Reshaping a helical minibinder against a winged helix-turn-helix regulator

The starting design was a 69-residue minibinder that laid two helices against its target, a winged helix-turn-helix transcriptional regulator from Haliscomenobacter sp. All structures and binding outcomes here come from calculation, and none was measured.

The target sequence, possibly a single domain of the protein, was: MKKNEKNICAVTHAMSIIGGKWKIVVISNLVNKGTLRYKELERAIPEVTPKMLVKVLKELEEEKLIVRTVFAEVPPRVEYSITPLGLSLNNLILEINKWGEYHLASRSEKPLTAERKTCLS

The binder began as: SLAQVNADIRVVSDYYPSLQRELRAVQNDGSMDGGDKRKEIAFLRRKLRHYKRMLNRLYRRKRALEAAQ

Folding the sequences together gives this model.
């Protein structure tokens, strides 16, 4: 952090870390599904490109929201899992999903579904 | 640090009972299809095991840090 950097509000700070289309979705999959390999995450989020998923995973690891674990096998096995810090975002993610469902229903005039299935699962 | 480990324990300890409550609600839901109920119970039990292991690791780390003081 630079010595003369101005203070920013906590909301702006949080958005600088978790903002973007895919970060919250990756976090939610790891919260709900536990430890996953890269291909399992890719299958869970078919809309994300491989290039973007790699970028998102790197950024999440840098912010200590996930852990990347490499197992010495041939070929090496790489796994991703949520940290306690990443888990602390779960209630926020649920509220974002709740609002998203509400907004979709208000636009489409279709009733909200009781499905547990969201982009989070 | 010990303060960080305690904060991490609080996060996981707050989440774990919510999963237990969800499991009990599914087990007691008489309106669910039996196949769907079994799948949801298995999913929730897998999550509980995952977070119990995380909590156990955090407590081991806490004890190690306490012993180093």
């Amino acid at each position: 952090m630079k010595k003369n950097e101005k203070n920013i509000c906590a909301v702006t700070h949080a958005m600088s870390i978790i903002g973007g289309k895919w970060k919250i979705v990756v976090i939610s999959n790891l919260v709900n599904k536990g430890t996953l390999r890269y291909k399992e995450l890719e299958r869970a989020i078919p809309e994300v490109t491989p290039k973007m998923l790699v970028k998102v995973l790197k950024e999440l690891e840098e912010e200590k929201l996930i852990v990347r674990t490499v197992f010495a096998e041939v070929p090496p096995r790489v796994e991703y899992s949520i940290t306690p810090l990443g888990l602390s975002l779960n209630n926020l993610i649920l509220e974002i999903n709740k609002w998203g469902e509400y907004h979709l229903a208000s636009r489409s005039e279709k009733p909200l579904t009781a499905e547990r299935k969201t982009c989070l699962s | 640090s010990l303060a960080q480990v305690n904060a991490d324990i609080r996060v996981v300890s707050d989440y774990y009972p919510s999963l237990q409550r969800e499991l009990r609600a599914v087990q007691n839901d008489g309106s669910m299809d039996g196949g769907d109920k079994r799948k949801e119970i298995a999913f929730l039990r897998r999550k509980l095991r995952h977070y119990k292991r995380m909590l156990n690791r955090l407590y081991r780390r806490k004890r190690a840090l306490e012993a180093a003081q």

On the binder's first helix, D8, V11, V12 and Y15 covered a helical stretch of the target containing P84, L87 and S88. From the second helix, M54 and L58 also met target P84, while Y51 lay against I82 and L87 and hydrogen-bonded to the backbone of V31. Further along, binder F43 and K47 met target N32, and H50 rested on G34. Each variant was built on the current lead, the best design so far, and compared with it.

We begin with E40W/Y51F. Binder E40 had no steady contact with the target, while Y51 had its packing and its bond to V31. Computed binding fell sharply, and the binder no longer had a reliable placement. Phenylalanine lacks the hydroxyl that lets tyrosine make such a bond, but the pair could not separate that loss from the added tryptophan.

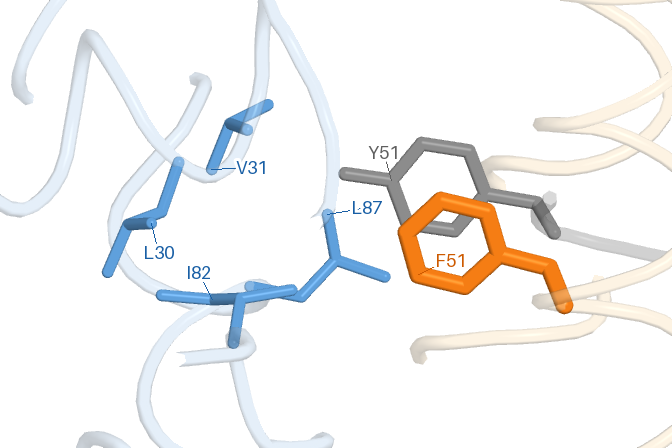
Y51F beside target V31, I82 and L87, with the old side chain gray, the new one orange and target residues blue. The close-ups each come from a single predicted structure, whose polar contacts are dashed; the discussion ignores those that don't recur across predictions.

In D8A/M54F, both original residues touched target P84, and M54 also reached I82. The calculation disfavored the pair. Both replacements still met P84, but position 54 lost I82, as did Y51, and V12 lost P84. A rigid ring in place of flexible methionine may have nudged the helices, although the alanine could also have contributed.

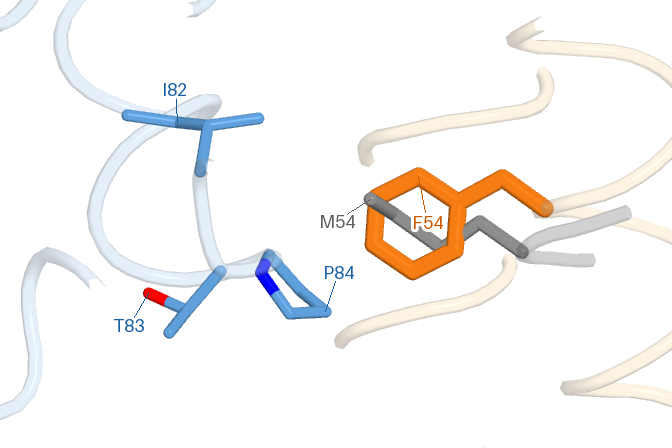
M54F with target I82, T83 and P84.

V12L/Y51R replaced the valine resting on target P84 and L87, along with the tyrosine bonded to V31. Computed binding went far down, and no dependable complex emerged. A charged arginine seems a poor match for the nonpolar I82 and L87, and leucine may have needed more room than valine.

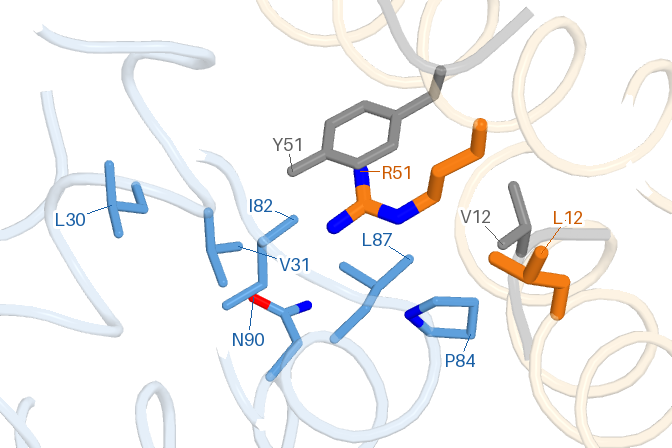
V12L and Y51R with target V31, I82, P84 and L87.

D8Y/V12I enlarged two first-helix residues that touched target P84, with V12 also on L87. This was strongly disfavored by the calculation, which could not position the binder with confidence. Crowding around the proline is plausible, though neither substitution was tested alone.

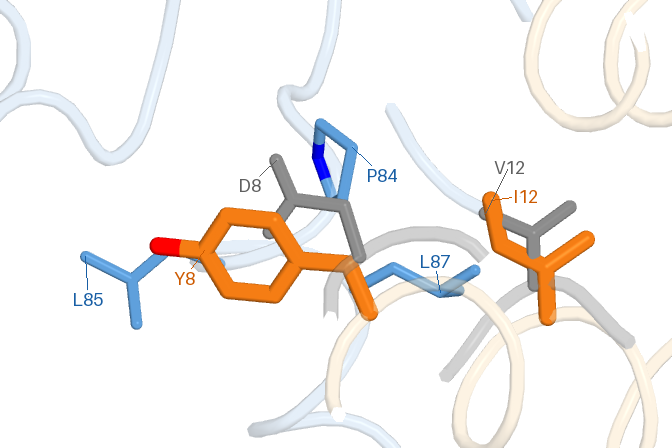
D8Y and V12I with target P84, L85 and L87.

V11L lengthened the side chain lying on target L87 and S88. Computed binding went down. The leucine kept S88 but traded L87 for P84, which suggests that the shorter valine fitted better against L87.

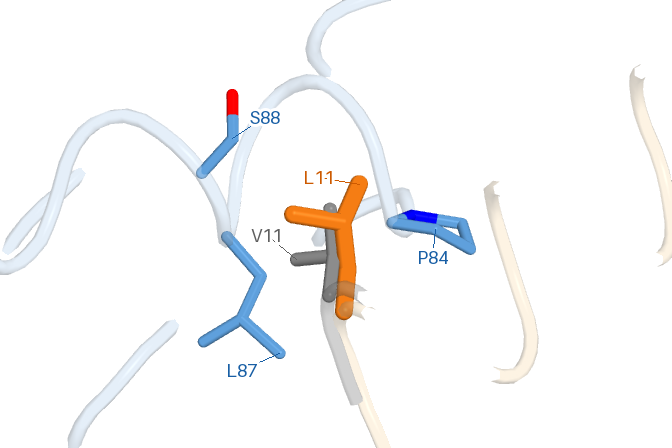
V11L with target P84, L87 and S88.

Y51F on its own removed just the hydroxyl from the residue that bonded to target V31 and leaned on I82 and L87. The calculation disfavored it and left the binder's placement uncertain. Since the aromatic ring was retained, the likely cause was the missing bond. A hydrogen bond to backbone demands a particular geometry, so it may have helped hold the helix in register.

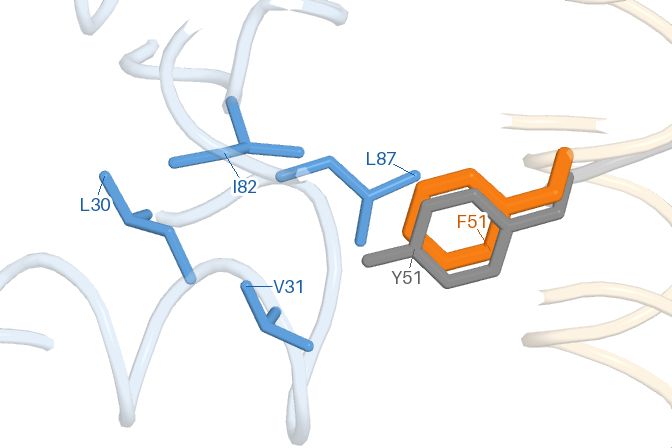
Y51F with target L30, V31, I82 and L87.

E40T/M54V paired a position without steady contacts with the methionine spanning target I82 and P84. There was a steep drop in computed binding, and no trustworthy arrangement of the two proteins. Valine has less reach than methionine, and both new residues branch close to the backbone, which helices tend to dislike.

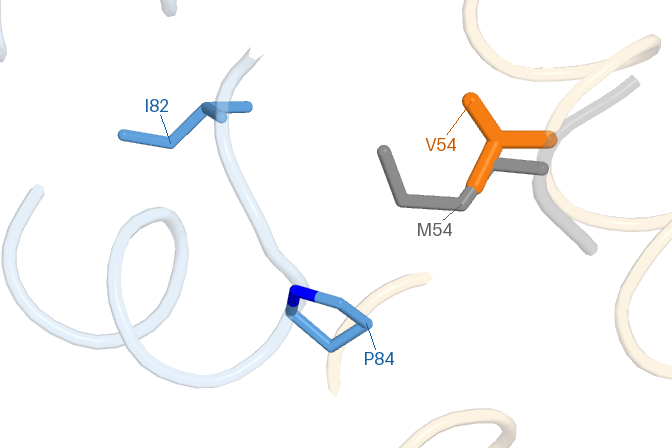
M54V with target I82 and P84.

E40R reversed the charge at that same noncontacting position. Computed binding stayed about level, and the starting design remained the lead. The arginine found no steady partner either, so the sign of the charge here appeared to matter little.

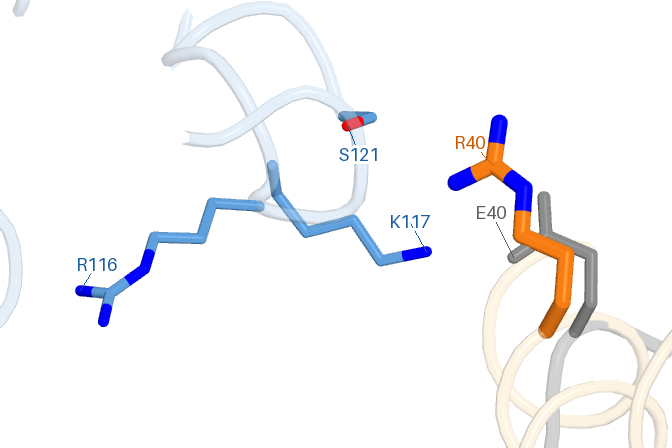
E40R with target R116, K117 and S121.

F43N/Y51H exchanged the phenylalanine on target N32 and the tyrosine bonded to V31 for smaller polar residues. The calculation came down heavily against it, with no settled binding position. Histidine can form hydrogen bonds, but it probably could not reach as far as tyrosine or cover I82 and L87 as well. The asparagine's share was unresolved.

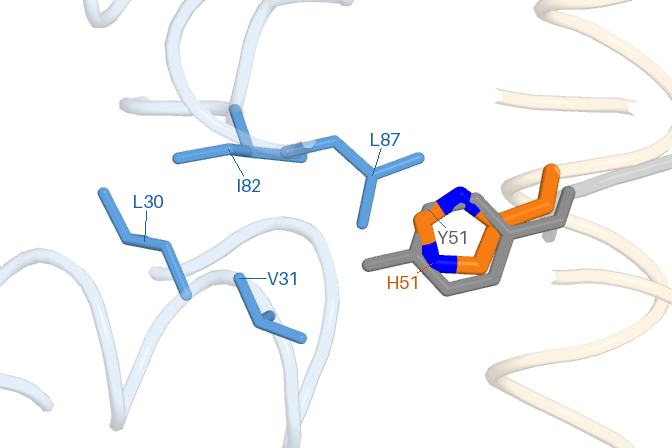
Y51H with target V31, I82 and L87.

Q4E/F43E placed glutamates at Q4, which had no steady target contact, and at F43, which lay on N32. Computed binding went up, and this variant became the current lead. Neither glutamate held a steady contact, so the contacts did not explain the gain. Both proteins are rich in lysine and arginine, and added negative charge may have eased repulsion between them, but neither substitution can be credited separately.

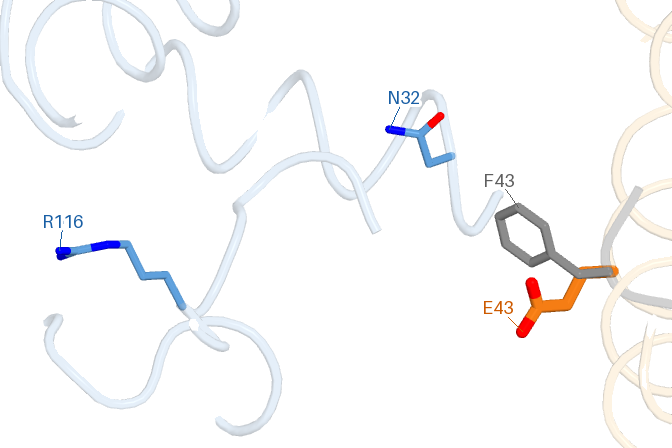
F43E with target N32 and R116.

On this new background, D8E/M54V lengthened the aspartate on target P84 and shortened the methionine on I82 and P84. It was strongly disfavored by the calculation, and the complex became ill defined. Both variants containing M54V had now fallen steeply, which cast suspicion on the valine without isolating it.

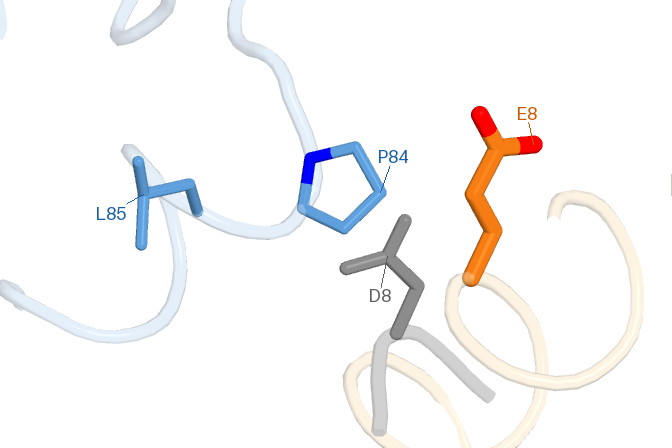
D8E with target P84 and L85.

D8M/V12S changed two residues that both touched target P84 in the current lead. Computed binding plunged, leaving no credible placement to inspect. Serine offers little nonpolar surface to a proline ring, and methionine may have been too long for position 8.

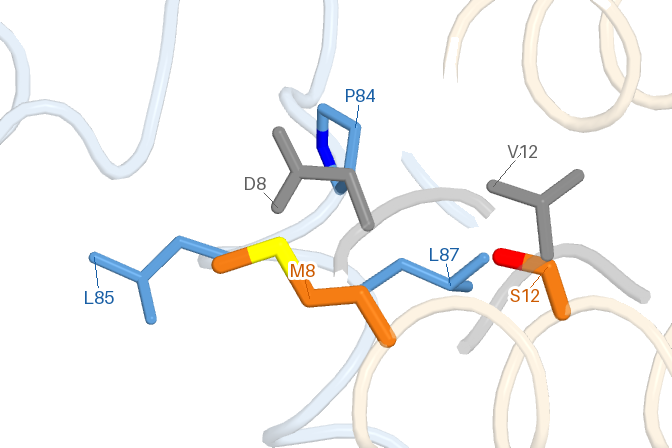
D8M and V12S with target P84, L85 and L87.

V11A/V12A trimmed the valine on target L87 and S88 and its neighbor on P84. Down went computed binding. A11 retained only S88, while A12 left P84 and merely brushed L87. Alanine suits a helix well, so the likelier cost was lost hydrophobic packing.

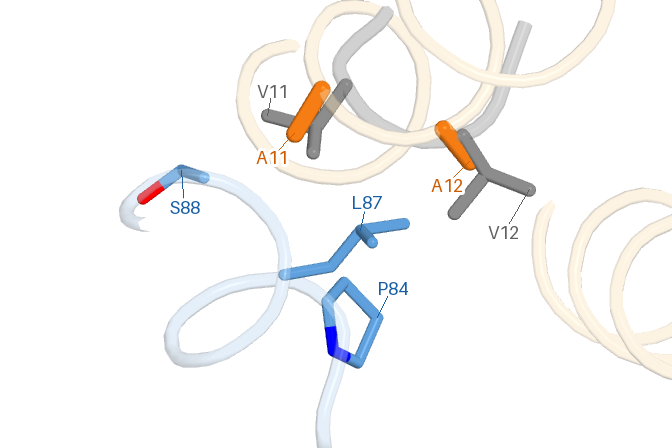
V11A and V12A with target P84, L87 and S88.

In Q20E/H50Y, binder Q20 had no steady contact, and H50 by now only grazed target G34, T35 and S81. The calculation favored this variant, and both substitutions were carried forward. Y50 settled onto G34 and hydrogen-bonded to T35, while E20 stayed without a steady partner. Glycine has no side chain, so it leaves backbone open for a flat ring to lie on. That makes the tyrosine an appealing explanation, though the glutamate's charge may have helped too.

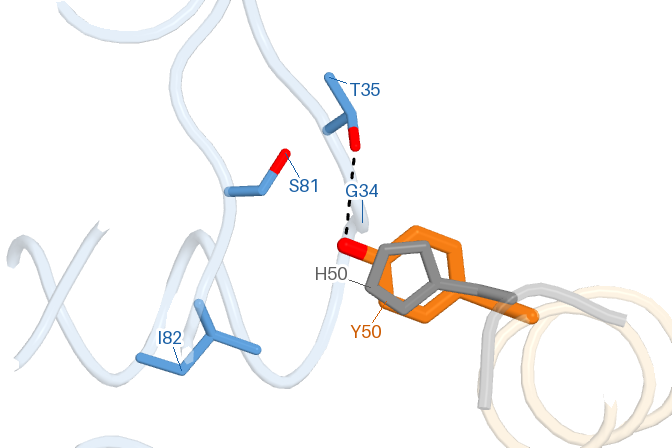
H50Y with target G34, T35, S81 and I82.

Y51A cut away the ring that packed on target V31, I82 and L87, together with its bond to the V31 backbone. Computed binding dropped a long way. The alanine made no steady contact, and neighboring Y50 gave up G34 and T35 to pack on I82 and bond to its backbone. Y51 thus seemed both to grip the target and to keep its neighbor in place.

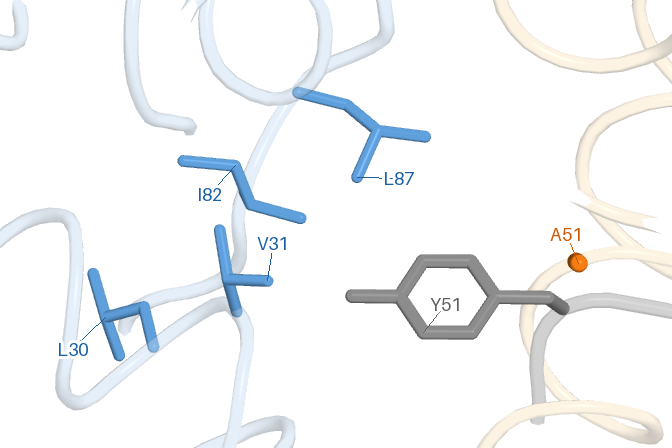
Y51A with target L30, V31, I82 and L87.

P17A replaced a first-helix proline that had no steady contact with the target. Computed binding rose, and the variant took over as the current lead. The alanine made no steady contact either, but binder R46, on the other helix, now bonded to the backbone of target N32 and packed on K33. Proline lacks the backbone hydrogen that a helix uses for its internal bonds, so removing it may have let the two helices sit better together.

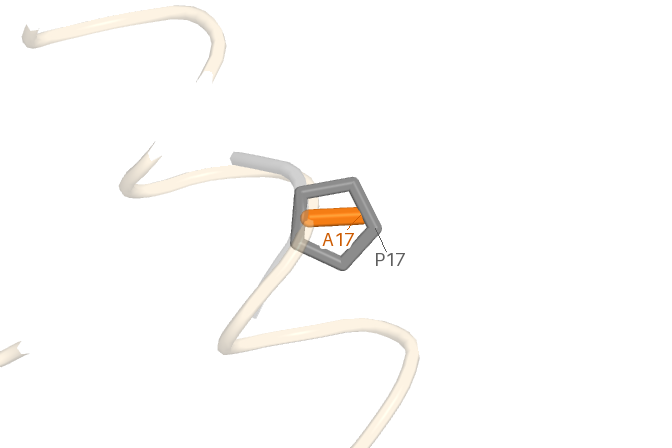
P17A, with no target residue close enough to be drawn.

V11S put a small polar side chain where valine lay on target L87 and S88. The calculation disfavored it. The serine only skimmed P84, L87 and S88. Taken with the leucine and alanine variants, this suggested that position 11 needed a nonpolar group of about valine's size to meet L87.

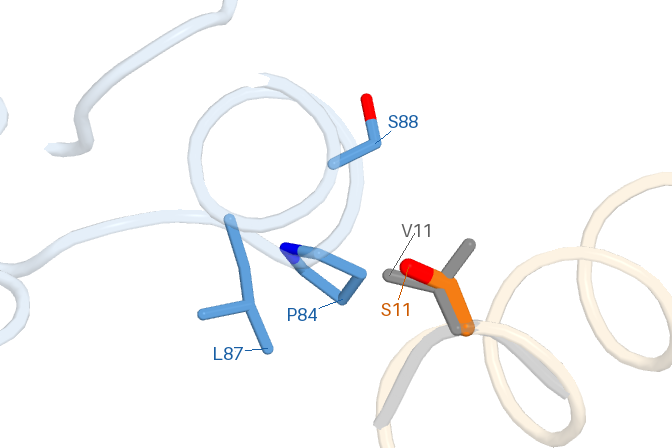
V11S with target P84, L87 and S88.

The best design overall carried Q4E/P17A/Q20E/F43E/H50Y. Its computed binding was far above that of the start, and its interface was predicted with confidence.

Its sequence was: SLAEVNADIRVVSDYYASLERELRAVQNDGSMDGGDKRKEIAELRRKLRYYKRMLNRLYRRKRALEAAQ

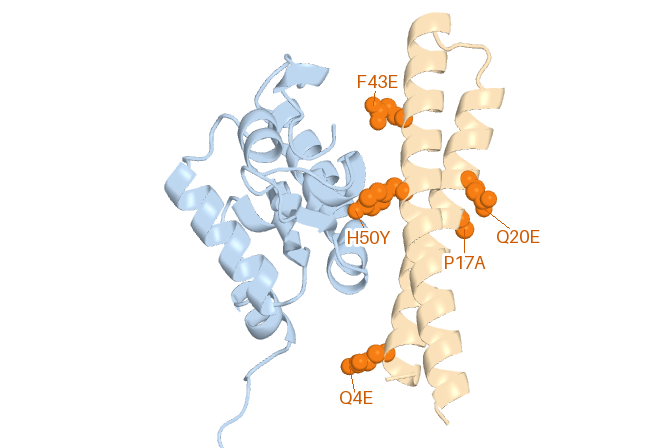
The final complex, with the target pale blue, the binder pale orange and the side chains that differ from the start as orange spheres.

So what does this target want? The predictions favor a close, largely nonpolar fit over its P84 and L87, supplied by valines at binder positions 11 and 12, with Y15, M54 and L58 around them and D8 alongside. They favor tyrosine at 51, whose ring covers I82 and L87 while its hydroxyl is placed to bond to the V31 backbone. Along the target's stretch from N32 to T35, the favored design offered hydrogen bonds from R46, K47 and a second tyrosine at 50.

Away from the contacts, the predictions favor alanine over proline at 17, and glutamates at 4, 20 and 43, although those glutamates were only tested in paired changes. They argue against any of the tested replacements for Y51, and against a longer or more polar residue at 11. Every variant that altered 8, 12 or 54 was also disfavored, always as part of a pair, so the cautious course is to preserve that packing and look for gains at its edges and in the helices that support it.